# Minibinder mutations against a Deinococcus carboxypeptidase regulatory-like domain-containing protein

Target sequence: MHKRTQALLLTLSLVTLSACGGAVPAADPGTGSGTGGGTEGKPGKPTPNTVSGRVLDVRGDPVPGVKLIIEPAMFRGTVFTSTGTDGKYQSIELNPATNPYYVSAYKEVNYHDRQYCLRMAGDPEPYKDAFNASAGVIRNFRWKISGPSDQTNDNIGSGFWGGSLALLNTFTDPDEAVDRSAQVEVTLVPDGPLIDGSTGTTIKRVTSVDKALQDIPVGYYTLTAALVNADGSQTPLSVSRTNTEESLRPSAKVLFNGYDSCGHSGTLVKTYFWIARP

Starting binder, 94 residues: MRFYRYDDPETGISYYVGTDGEDYLAIAYRKNPDSGEPSLLVEFDELDEEVEEILEELERISKSEFLEFVGENYDLLEMLPDEEARRFLLSLMA

This is the structural model for those sequences.
């Protein structure tokens, strides 16, 4: 689809003509250049021809430094802004002739020496539909690190805000392989704060080889795994982040796979660990 | 390459434009008055007679002045989803 992008310079043309001679009329509803842009002293009230809002984490605290990408659905033109220390944002005046718009929000995070660009959830979800900004629109976001996502075209994610992991046999040696039907208890102990600074709890889940654990609150964990025997006893397994026997240890650190560039539509991607019997 | 700037005192919006004579990229810029955070609008299209007439009324600026502005806002501009516009911006910076 060919998008039209001349709305910005058409607005500038109206200003230029005013500078050449004569009173500038109040902006027409279609230009968005009037004095109604930006409302001083009235935060949270929508300003015509803008999108504004706030980004909070799950504790209700403001999230600064969130990058907003605002695009017309049928026209070229990208609008950027970011949240301040109070978690609030407001776009530059949007052209009403190029409605409707989409908005998305991302936070760049360095966590345990890994760079992430994390997508923020719509609050409420979903925010996938385009909106008309003429009267002013409020679009809020939430930094979620767990829970179901309403993102349905996630070819590379789990459908959850939390992390996903699975266990694989290290190699084909039948003496060390875990039977694919066997039950494996995975224990995840938080190693410091979760990615949003919150306190995590120890997670215990039962799974099997190559069956993912879903929706683990995004954090840094110490992983252990144990085979659950028929008599109820447990046999500790060796674990590794890499598929080599020499790297097997009684435990491993978990840092989930994810995006390091912004603009994606997905959630975190599955992270694998390799296991072996003693 | 030609570069232009216009500051609108009534709106507080600054406009920066770069062109190679065939296409143009225009950036409208304003700080949010409450938070101080930048807000940008990026437009990319073919340079036609209407746009050329508008540019004739704008202040011509140096490449280095345009690049200083882009550099101050590059953390946002590098996220530009329009790949053709992003390639053009990079070509203006070369």
């Amino acid at each position: 689809m060919h998008k039209r992008t001349q709305a910005l310079l058409l607005t500038l043309s109206l200003v230029t003509l005013s500078a050449c001679g004569g009173a500038v009329p109040a902006a027409d509803p279609g230009t968005g250049s009037g004095t109604g842009g930006g409302t001083e002293g009235k935060p949270g009230k929508p300003t015509p021809n803008t999108v504004s809002g706030r980004v909070l984490d799950v504790r209700g605290d403001p999230v600064p430094g969130v990058k907003l990408i605002i695009e017309p659905a049928m026209f070229r033109g990208t609008v950027f802004t970011s949240t301040g220390t109070d978690g609030k944002y407001q776009s530059i005046e949007l052209n009403p002739a190029t409605n409707p718009y989409y908005v998305s929000a991302y936070k760049e995070v360095n966590y345990h020496d890994r760079q992430y660009c994390l997508r923020m959830a719509g609050d409420p979800e979903p925010y996938k539909d385009a909106f008309n900004a003429s009267a002013g629109v409020i679009r809020n976001f939430r930094w979620k690190i767990s829970g179901p996502s309403d993102q349905t075209n996630d070819n590379i994610g789990s459908g959850f805000w939390g992390g996903s992991l699975a266990l694989l046999n290290t190699f084909t040696d039948p003496d060390e392989a875990v039977d694919r039907s066997a039950q494996v208890e995975v224990t995840l102990v938080p190693d410091g704060p979760l990615i949003d600074g919150s306190t995590g709890t120890t997670i215990k889940r039962v799974t099997s080889v190559d069956k993912a654990l879903q929706d683990i609150p995004v954090g840094y964990y110490t992983l252990t795994a144990a085979l659950v025997n028929a008599d109820g006893s447990q046999t500790p397994l060796s674990v590794s982040r890499t598929n080599t026997e020499e790297s097997l240890r009684p435990s491993a650190k978990v840092l989930f796979n994810g995006y390091d560039s912004c603009g994606h539509s997905g959630t975190l991607v599955k992270t694998y660990f390799w296991i072996a019997r003693p | 390459m030609r570069f232009y700037r216009y500051d609108d005192p009534e709106t507080g919006i600054s406009y920066y434009v770069g062109t190679d004579g065939e296409d143009y990229l225009a950036i409208a810029y304003r700080k949010n008055p409450d938070s101080g955070e930048p807000s940008l609008l990026v437009e990319f299209d073919e340079l036609d007679e209407e746009v050329e007439e508008i540019l004739e009324e704008l202040e011509r600026i140096s490449k280095s002045e345009f690049l200083e502005f882009v550099g101050e806002n590059y953390d946002l501009l590098e996220m530009l989803p329009d790949e053709e516009a992003r390639r053009f911006l990079l070509s203006l910076m070369a």

The site on this Deinococcus protein included strand residues K67, I69, E71, T78 to G84 and K88 to Q90, loop residues such as R76, I92 and C262, and a helical stretch near the N-terminus. All structures and changes in binding described here were computed, not measured.

Each variant was made from the baseline, the best design up to that point, and compared with it.

## R to Y at position 30, S to E at position 39

Two mutations were logged, in binder strands 3 and 4, and predicted affinity worsened. Neither the starting design nor the variant could be placed reliably on the target, so contacts offered no explanation. Both mutations were dropped.

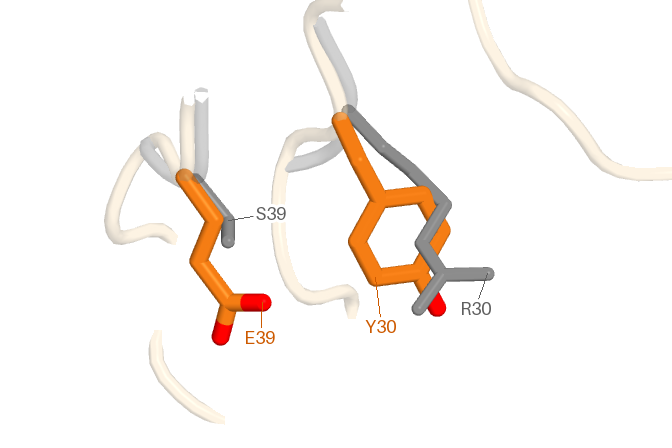
Y30 and E39 (new side chains, orange) with the old binder's R30 and S39 (gray) laid onto the new pose; target residues, blue in close-ups, are too distant to appear. In every panel, a dashed line is a polar contact in that particular model; the text follows the consensus of the predictions, so the two can differ.

## D to L at position 48, D to K at position 75

Predicted binding after this pair was reduced. It removed an acid from a binder loop and reversed a charge in helix 2, but without a dependable pose the cause was unclear. The starting design remained the baseline.

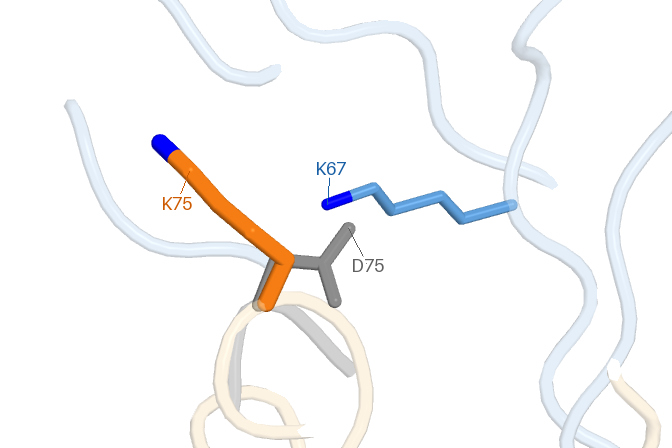
D to K at position 75, with target K67.

## L to E at position 76

This mutation weakened modelled binding. It replaced a hydrophobic side chain in binder helix 2 with a charged one. The binder's placement was uncertain before and after, and L76 stayed.

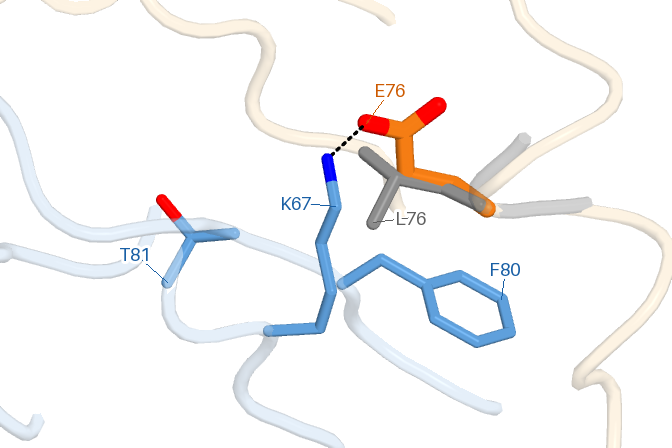
L to E at position 76, with target K67, F80 and T81.

## P to E at position 81

The E81 variant lost predicted affinity and was discarded. A rigid loop proline became a flexible acid, again with no trustworthy contacts to interpret.

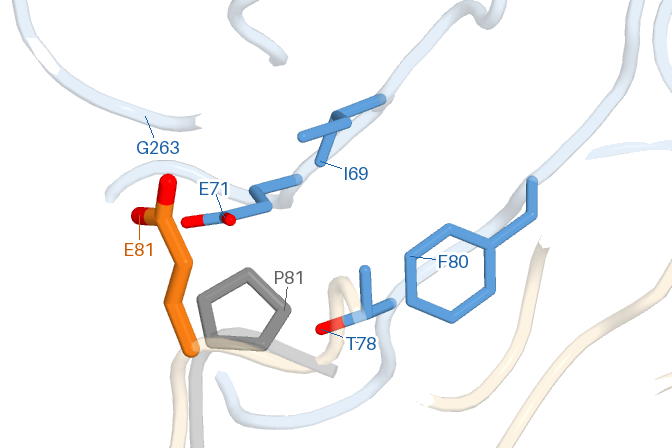
P to E at position 81, with target I69, E71, T78 and F80.

## E to M at position 37

With this mutation in binder strand 4, computed affinity improved. A well-defined pose appeared for the first time, with M37 resting against target G84. Glycine leaves the backbone exposed, and a flexible, nonpolar methionine may suit that surface better than a charged glutamate. This variant became the baseline.

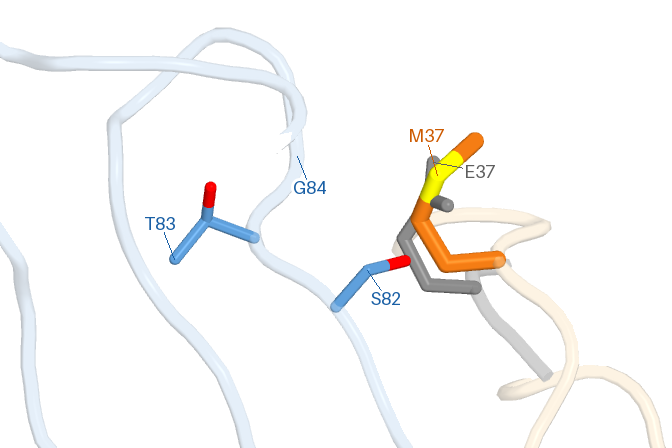
E to M at position 37, with target S82, T83 and G84.

## L to Y at position 40, L to I at position 80

Predicted binding after these mutations was greatly reduced. Both leucines had touched target F80. Binder L40, in strand 4, also hydrogen-bonded to it backbone to backbone, while loop residue L80 reached target T78.

The variant had no reliable pose and was dropped. Packing around target F80 may tolerate little change in size or branching, though the two mutations could not be judged separately.

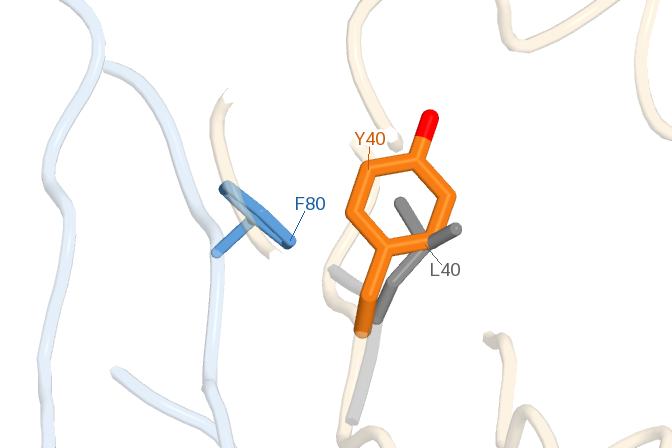
L to Y at position 40, with the variant laid onto the earlier pose beside target F80.

## F to W at position 44, L to W at position 80

The two tryptophans sharply weakened modelled binding. Binder F44, in strand 4, had lain against target R76, and L80 against target T78 and F80. Afterwards the pose was uncertain, perhaps because one or both indole rings were too bulky. Neither was kept.

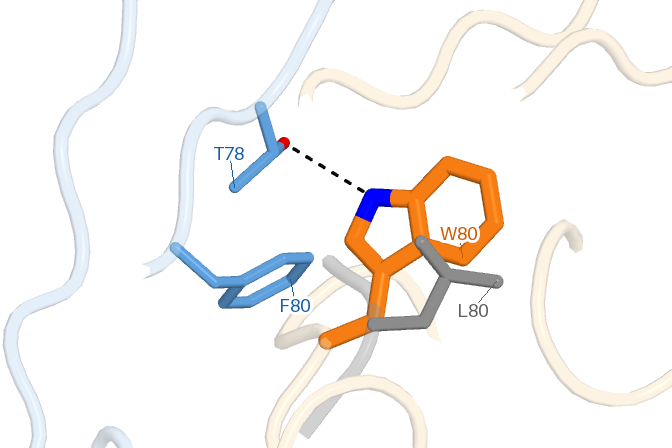
L to W at position 80, with target T78 and F80.

## E to I at position 57, M to I at position 79

This variant lost much of its predicted affinity, along with its defined pose. Binder E57, in helix 1, had made no lasting target contact, whereas M79, in helix 2, had nestled among target K67, I69 and C262. A shorter, branched isoleucine might not span those partners, but an effect from position 57 could not be excluded. The baseline stood.

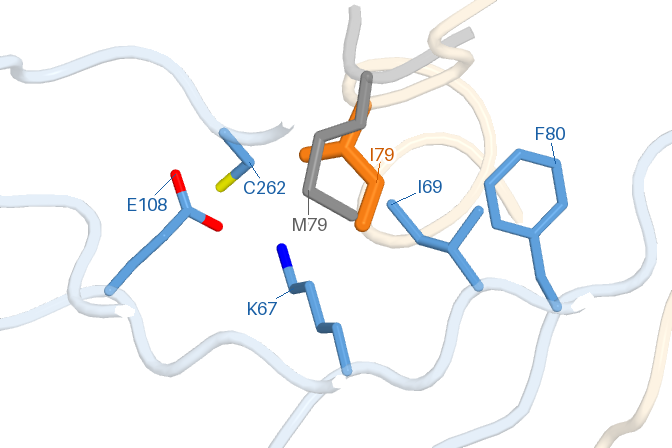
M to I at position 79, with target K67, I69, F80, E108 and C262.

## D to Q at position 82

This loop mutation was logged with far worse predicted affinity. Binder D82 had formed a salt bridge with target R76, which neutral glutamine cannot reproduce, and the variant had no settled pose. Negative charge here appeared to help anchor the binder, and D82 was retained.

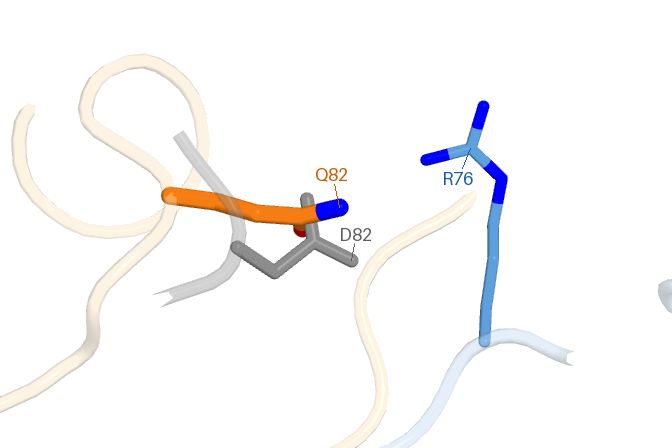
D to Q at position 82, with target R76.

## V to I at position 51, E to W at position 84

Binding after this pair was predicted to fall. Binder V51, in helix 1, had no consistent partner, while E84, in helix 3, had made a second salt bridge to target R76. Losing that bridge could explain why the pose became uncertain, although neither mutation was tested alone. Both were dropped.

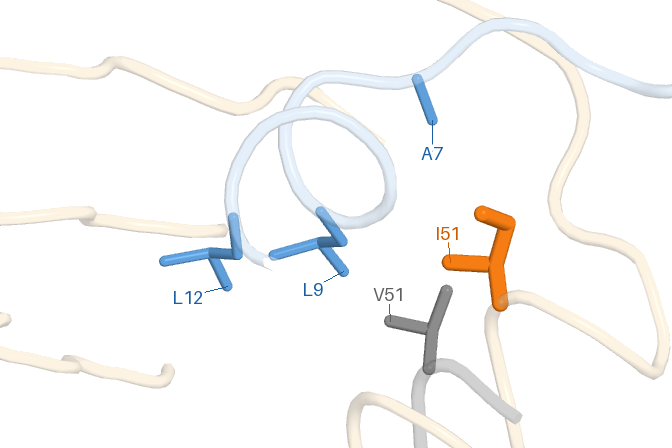
V to I at position 51, with target A7, L9 and L12.

## L to Y at position 76

Tyrosine here strengthened predicted binding. Binder L76 had contacted target K67 and F80. In a shifted pose, Y76 kept both, extended to target T81 and S82, and hydrogen-bonded to S82. Its ring probably preserved the nonpolar packing while carrying a hydroxyl to the polar part of the strand. Y76 was carried forward.

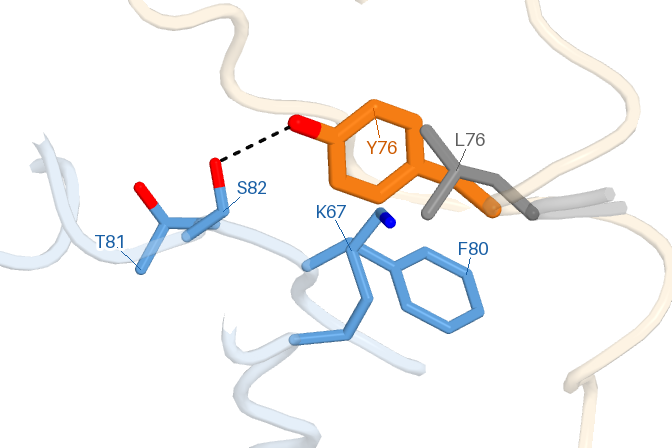
L to Y at position 76, with target K67, F80, T81 and S82.

## I to V at position 13, N to I at position 32

This variant gained substantially in computed affinity, and the pose moved again. In binder strand 2, I13 had touched target A27, whereas V13 met target I92. In strand 3, N32 had lacked a steady partner, whereas I32 lay against target Q90.

Binder R30 also gained contact with target I92. Binder S39 traded its hydrogen bond to target T81 for one to the F80 backbone, and reached target S91. A closer fit along target Q90 to I92 may account for the gain. Both mutations entered the baseline.

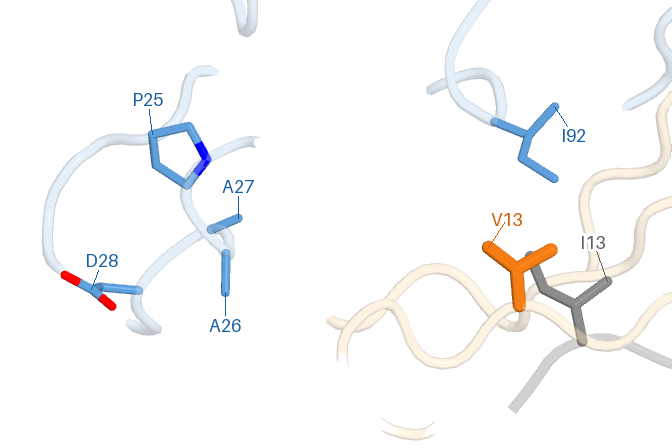
I to V at position 13, with target P25 to D28 and I92.

## Y to I at position 76

With isoleucine here, predicted affinity worsened greatly. Binder I76 still touched target K67, F80 and T81, but lost the packing and hydrogen bond with S82. Binder P38 lost its backbone hydrogen bond to target T81, although binder S39 gained contact there. Hydrophobicity alone seemed no substitute for tyrosine's reach and hydroxyl. Y76 stayed.

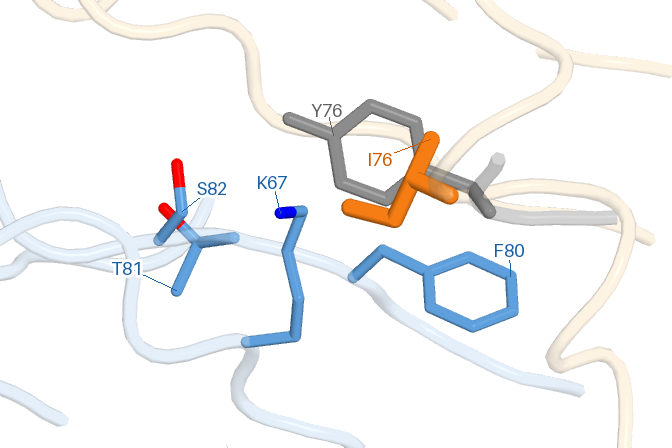
Y to I at position 76, with target K67, F80, T81 and S82.

## K to V at position 31, S to T at position 35

Modelled binding after these mutations improved. Position 31, in binder strand 3, made no persistent target contact with either side chain. Loop residue S35 had none either, but T35 met target K88 and Y89, and binder M37 added contact with target S82. Threonine's extra methyl group may have helped, though its effect was not isolated. Both mutations were kept.

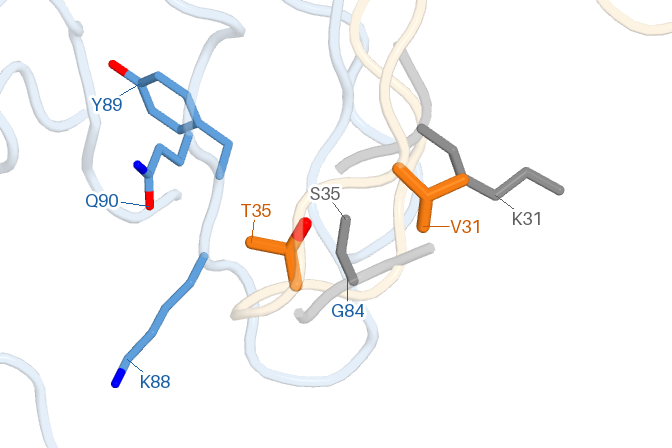
K to V at position 31 and S to T at position 35, with target G84, K88, Y89 and Q90.

## V to I at position 13

The I13 variant kept about the same predicted affinity. Either side chain contacted target I92, and a new contact between binder A26 and target L9 brought no clear benefit. This reversion suggested that the earlier paired gain owed more to I32 than to V13. The baseline was unchanged.

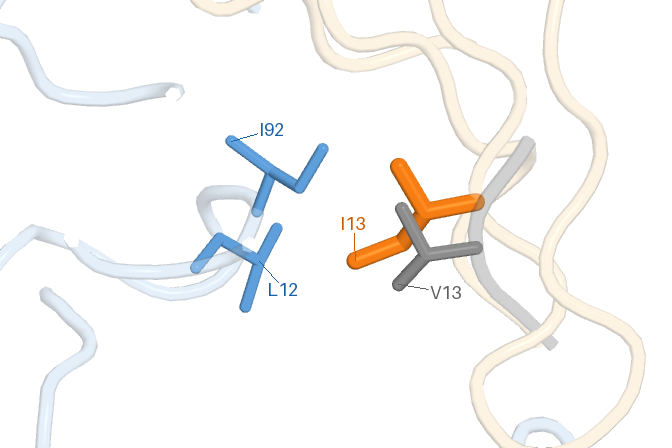
V to I at position 13, with target L12 and I92.

## Final design and the target's preferences

The best design carried V13, V31, I32, T35, M37 and Y76, and was predicted to bind far better than the start.

Final sequence: MRFYRYDDPETGVSYYVGTDGEDYLAIAYRVIPDTGMPSLLVEFDELDEEVEEILEELERISKSEFLEFVGENYDYLEMLPDEEARRFLLSLMA

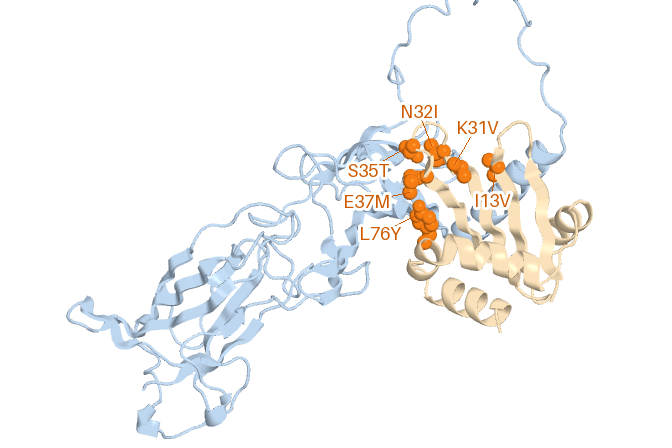
The final complex, with the target pale blue, the binder pale orange and side chains that differ from the start as orange spheres.

The predictions favored a binder that paired strand 4 with the target's strand, through backbone hydrogen bonds from P38, L40 and V42 to target T81, F80 and T78, respectively. Around target F80, they favored nonpolar packing from binder L40, M79 and L80, plus a tyrosine at 76 that reached target S82.

Acids suited the target's basic residues, with binder D82 and E84 facing target R76, and D75 facing target K67. Methionine was preferred to glutamate at 37, beside target G84. Branched I32 and T35, each introduced as half of a pair, covered target K88 to Q90, while position 13 accepted valine or isoleucine.

The predictions argued most directly against neutralizing D82, placing isoleucine or glutamate at 76, or replacing P81 with glutamate. Paired mutations also cautioned against larger rings at 40 and 44, isoleucine at 79 or 80, and tryptophan at 80 or 84.